Designing a minibinder against Mycobacterium tuberculosis Csm2

The target is the CRISPR system Cms protein Csm2 from Mycobacterium tuberculosis.

Target sequence: MSVIQDDYVKQAEVIRGLPKKKNGFELTTTQLRVLLSLTAQLFDEAQQSANPTLPRQLKEKVQYLRVRFVYQSGREDAVKTFVRNAKLLEALEGIGDSRDGLLRFCRYMEALAAYKKYLDPKDK

Starting binder: SPLSGEEQKQMEALFSRRANAYLAEMRRLLARAENAKTPEERKKALSDLKAVGLFSVQYFDYNPDAEKQIKEVLAKGEKLAQ

Modelled complex:
Amino acid sequence: MSVIQDDYVKQAEVIRGLPKKKNGFELTTTQLRVLLSLTAQLFDEAQQSANPTLPRQLKEKVQYLRVRFVYQSGREDAVKTFVRNAKLLEALEGIGDSRDGLLRFCRYMEALAAYKKYLDPKDK
Amino acid sequence: SPLSGEEQKQMEALFSRRANAYLAEMRRLLARAENAKTPEERKKALSDLKAVGLFSVQYFDYNPDAEKQIKEVLAKGEKLAQ
């Protein structure tokens, strides 16, 4: 209970505070889905792993995921603001080699996507 | 920034598989709630079911069949909570 209440609820409020434009948020659902897709492949791999410590190849993919988030932030100001406000780079660093840590990060990304869809349901 | 046609198809396939994975997990949680030995165990399983269901919502556009079945599982969970 505390993980969901302390981590997801508090951090998902980040969506409510993102910069807005006339018809919703500056961040688009497509931009968020790009980040989610980068994350989701690793989610499947983590769920298939029985080891509480990430295998070396999966750990390397997590480290590269941080690089990909930095890259997307550099391309789009709305993504940069989102990544900063949601503290995604910090969260990615905090995974270390922990399987549960990676699963929590992936669930956090899914929660952010769900709140964005709830608050901006007609955005593409 | 936008995905290429190939990247878009890969994302759609991945998200469709994620929806199916959530459906399978939610069916396991519902069964756990149905077979719970204590009210506390049942309440926890139903709480987990509801939380997992929320995480699945962004995948519904990519797998309408899974969306329908996920909603059916959630409805069964609500009945069990009553």

All structures and binding effects here are computed predictions, and none has been tested at the bench.

1. Following Q58T, predicted binding is essentially unaltered. On the binder's second helix, Q58 hydrogen bonds to the backbone of target E110 and rests against target A113. Threonine does both and adds a bond to the backbone of target A114, but binder R18 loses its salt bridges to target D44 and E110. The gains and losses may cancel, and the starting design stays.

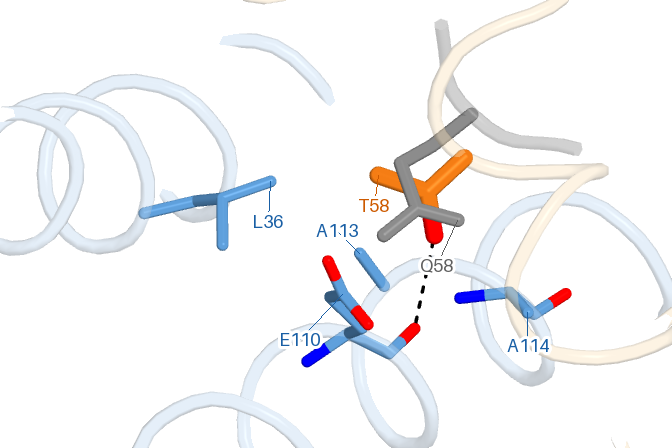
Q58T beside target E110, A113 and A114, with the old side chain gray, the new one orange and target residues blue. Here and below, any dashes link polar atoms that lie close in one sampled model; the text follows the consensus of the predictions, so the two can differ.

2. After Y22R, the modelled interface is plausibly more stable. The tyrosine, on the binder's first helix, hydrogen bonds to target R107 and E110, whereas arginine forms a salt bridge with E110. Pairing with that acid may explain the gain, along with new hydrogen bonds from binder Q58 to target R33 and the backbone of target A113. Y22R is carried forward.

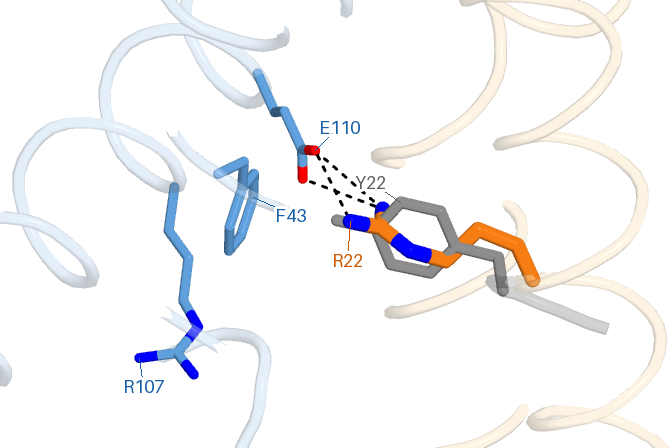
Y22R with target F43, R107 and E110.

3. D61E is predicted to give a worse binder than the best design so far. The aspartate on the second helix forms salt bridges with both target R33 and K117. Glutamate keeps only the one to R33, and binder Y62 loses its hydrogen bond to that arginine. Since the charge is identical, the extra length is the likely problem. D61 stays.

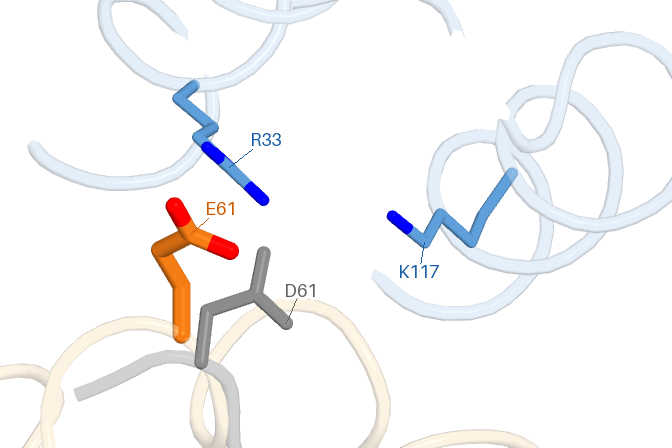
D61E with target R33 and K117.

4. The S4T/F55L mutant slightly outperforms the best design so far in the predictions. Binder position 4 sits in a loop and makes no lasting target contact as either residue. On the second helix, F55 lies against target I4, A111 and A114, while leucine meets target I4, E110 and A111. A smaller hydrophobic group may fit this surface better, though neither edit is tested alone. Both are kept.

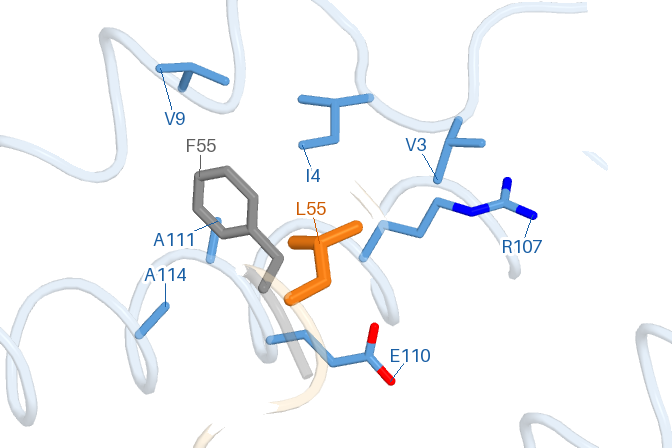
F55L among target I4, E110, A111 and A114.

5. With L55N, binding is expected to stay about the same. The polar asparagine holds on to target A111 but gives up target I4 and E110. Elsewhere, binder R22 picks up target F43 and the binder's N-terminal loop shifts its contacts, but it is unclear why the lost packing costs so little. L55 remains.

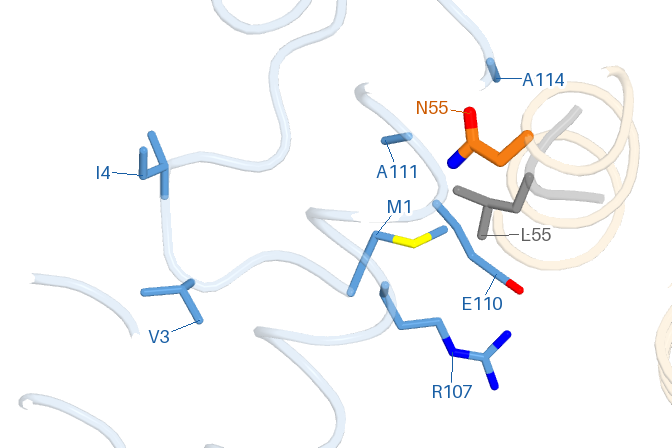
L55N near target I4, E110 and A111.

6. The computed interface after R22H is plausibly more stable. Histidine trades the salt bridge with target E110 for hydrogen bonds to both target R107 and E110. Binder R18 also loses its bridge to E110 while regaining a hydrogen bond to target Q47. A compact, mostly neutral ring may suit this spot, where opposite target charges lie together, better than a long cation or a bulky tyrosine. H22 goes forward.

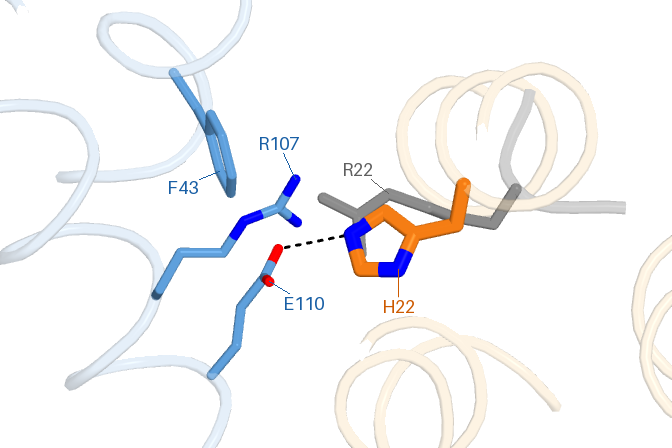
R22H alongside target F43, R107 and E110.

7. E25Q probably makes a worse binder, going by the predictions. On the first helix, E25 forms a salt bridge with target R107, which glutamine reduces to a hydrogen bond. Binder L55 also loses touch with target I4 and R107. The two side chains are similar in shape, so any penalty likely comes from removing the charge. E25 is retained.

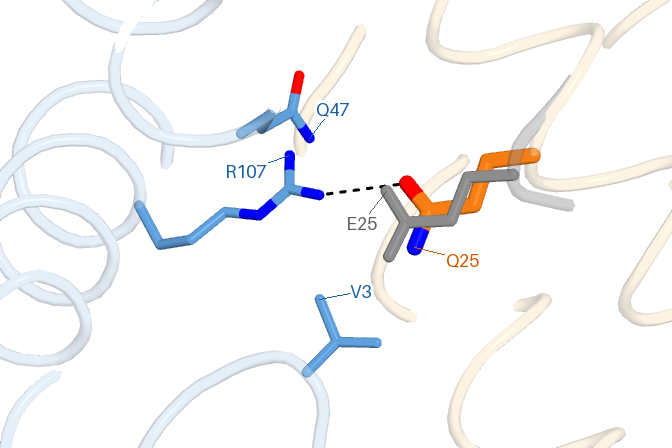
E25Q with target V3, Q47 and R107.

8. R18S falls far short of the best design so far in predicted binding. From the first helix, R18 lies across target A40 and F43, forms a salt bridge with target D44 and hydrogen bonds to target Q47. Serine makes no persistent contact at all. Arginine's long stem and charged tip appear to be worth much more than any repulsion from nearby target R107, and R18 stays.

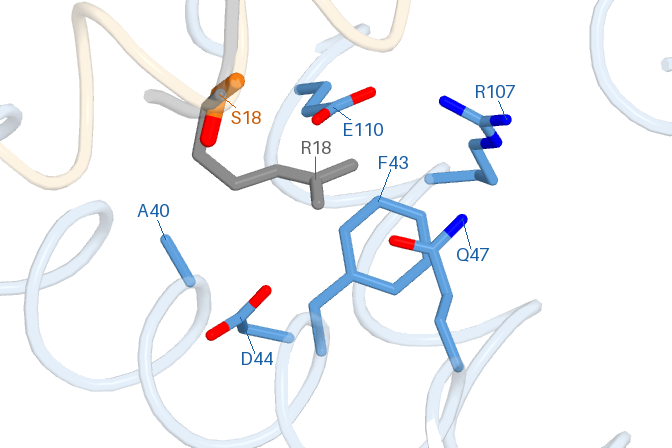
R18S facing target A40, F43, D44, Q47 and R107.

9. Following L54F, predicted binding is enhanced. Leucine at this second-helix position only grazes target A114, whereas phenylalanine settles against target V9, A114 and Y115. Next door, binder L55 gains target Y8. The larger ring seems to cover a hydrophobic patch that leucine cannot, outweighing contacts lost with target M1, V3 and I4. F54 joins the best design so far.

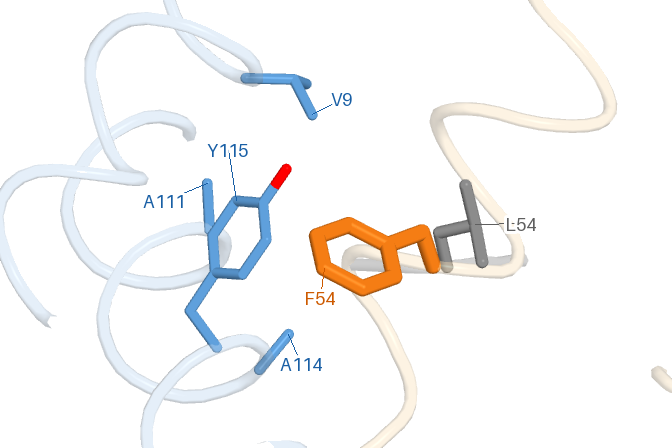
L54F with target V9, A111, A114 and Y115.

10. After P2Q/M11E, the modelled interface is plausibly less stable. In the binder's loop, P2 touches target T30, while glutamine finds no regular partner. On the first helix, E11 lies against target R33 and S37 as methionine does, but forms no salt bridge with that arginine. Binder L3 also loses target V34. A looser loop or an unpaired charge at the interface could be responsible, and both edits are dropped.

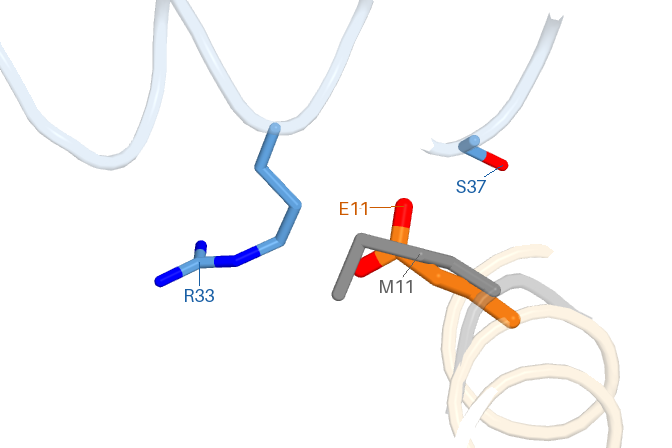
M11E next to target R33 and S37.

11. L3F is predicted to be a roughly neutral edit. Phenylalanine preserves this loop position's contact with target V34 and extends to target S37. However, binder M11 and L14 both lose S37, and M11 loses target R33 too. The ring may simply take over surface that the first helix already covers. L3 stays.

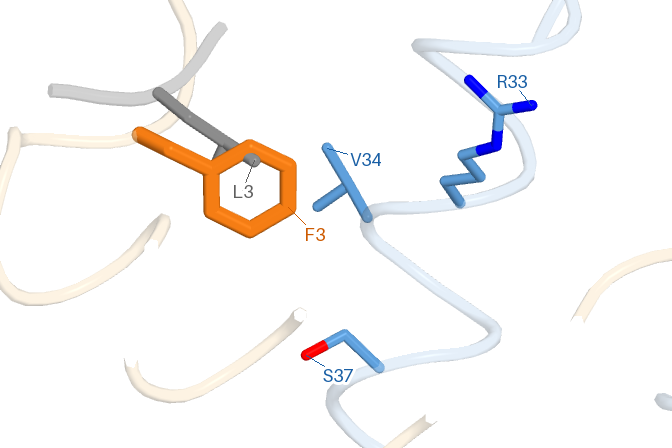
L3F with target R33, V34 and S37.

12. H22K underperforms the best design so far in computed binding. In this background, histidine both hydrogen bonds to target E110 and nestles against it. Lysine offers only a salt bridge to that residue, and binder L55 loses target Y8 and R107. Taken with the arginine result, this suggests that fit matters more here than a full positive charge. H22 is kept.

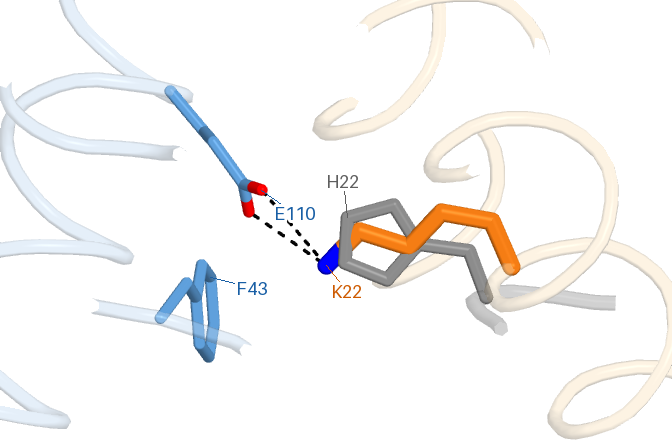
H22K beside target F43 and E110.

13. With L55A, predicted binding is reduced. Leucine now spans target Y8, R107, E110 and A111, of which alanine reaches only E110. Asparagine is tolerated in an earlier background, so the loss more likely reflects too little bulk than a strict need for a hydrophobic group. The binder keeps L55.

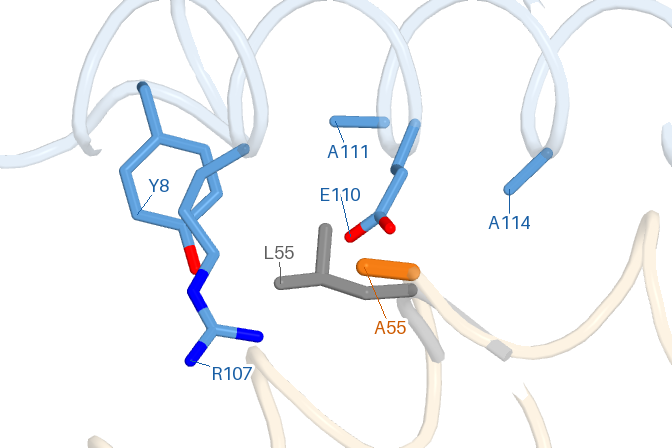
L55A among target Y8, R107, E110 and A111.

14. The interface after L3T/D61Y is predicted to be far less stable. Threonine gives up the loop's contact from position 3 to target V34. Tyrosine at 61 leans on target R33 and K124 and hydrogen bonds to the latter's backbone, but the salt bridge with target K117 is gone. These new contacts seem a poor exchange, although the damage cannot be assigned to either edit alone. Neither is kept.

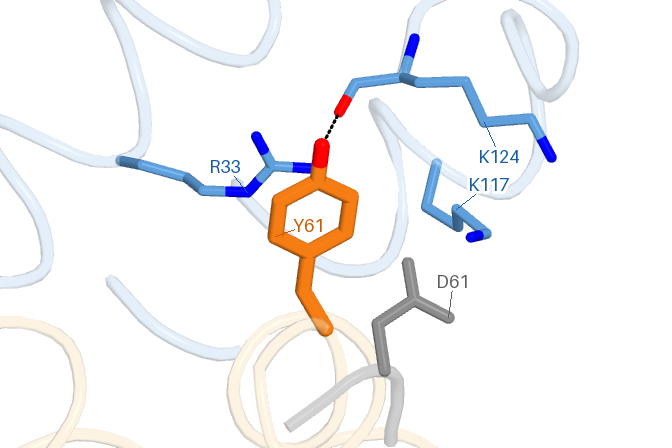
D61Y with target R33, K117 and K124.

15. F54L/D61E is expected to make a worse binder. Leucine gives up target V9 and Y115 and only brushes target A114, while glutamate pairs with target R33 instead of K117. Both edits probably contribute, since the earlier single mutants favor phenylalanine at 54 and aspartate at 61. The best design so far stands.

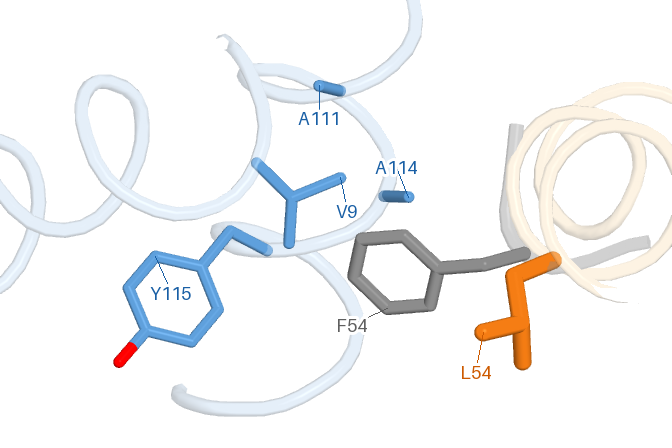
F54L near target V9, A111, A114 and Y115.

The best design overall carries S4T/Y22H/L54F/F55L. It is predicted to bind far better than the start, and its interface is modelled with confidence.

Final binder: SPLTGEEQKQMEALFSRRANAHLAEMRRLLARAENAKTPEERKKALSDLKAVGFLSVQYFDYNPDAEKQIKEVLAKGEKLAQ

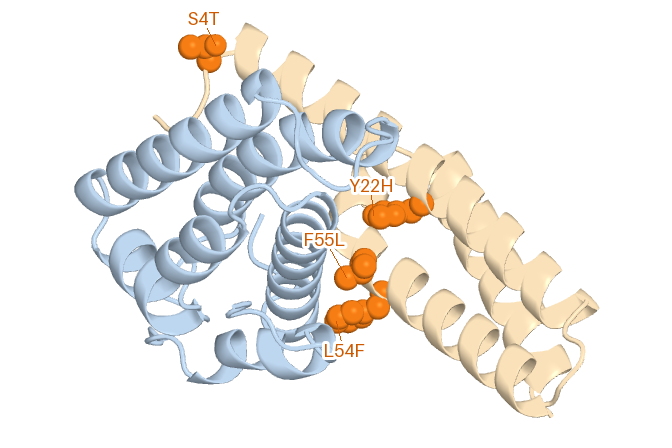
The whole final complex, with the target pale blue, the binder pale orange and the side chains that differ from the start as orange spheres.

So what does Csm2 want from a binder? On the first helix, the predictions favor arginine at 18 to reach target F43, D44 and Q47, histidine at 22 against target E110, and probably an acid at 25 near target R107. Binder M11, L14 and F15 supply hydrophobic packing along the target helix from R33 to Q41, though none is varied alone.

On the second helix, they favor an aromatic ring at 54 for target V9, A114 and Y115, a medium-sized side chain such as leucine at 55, and a short acid at 61 paired with target K117. Binder Y59 and Y62 hydrogen bond to target E110 and R33 respectively, but are never edited. There is some latitude at binder position 58, which accepts threonine, and at loop position 3, which accepts phenylalanine.

The predictions argue against very small side chains at 18 or 55, a long cation in place of histidine at 22, and a longer acid at 61. They also disfavor the pairs P2Q/M11E and L3T/D61Y. A salt bridge alone does not guarantee a predicted gain on this surface, where the length and shape of the side chain appear to matter as well.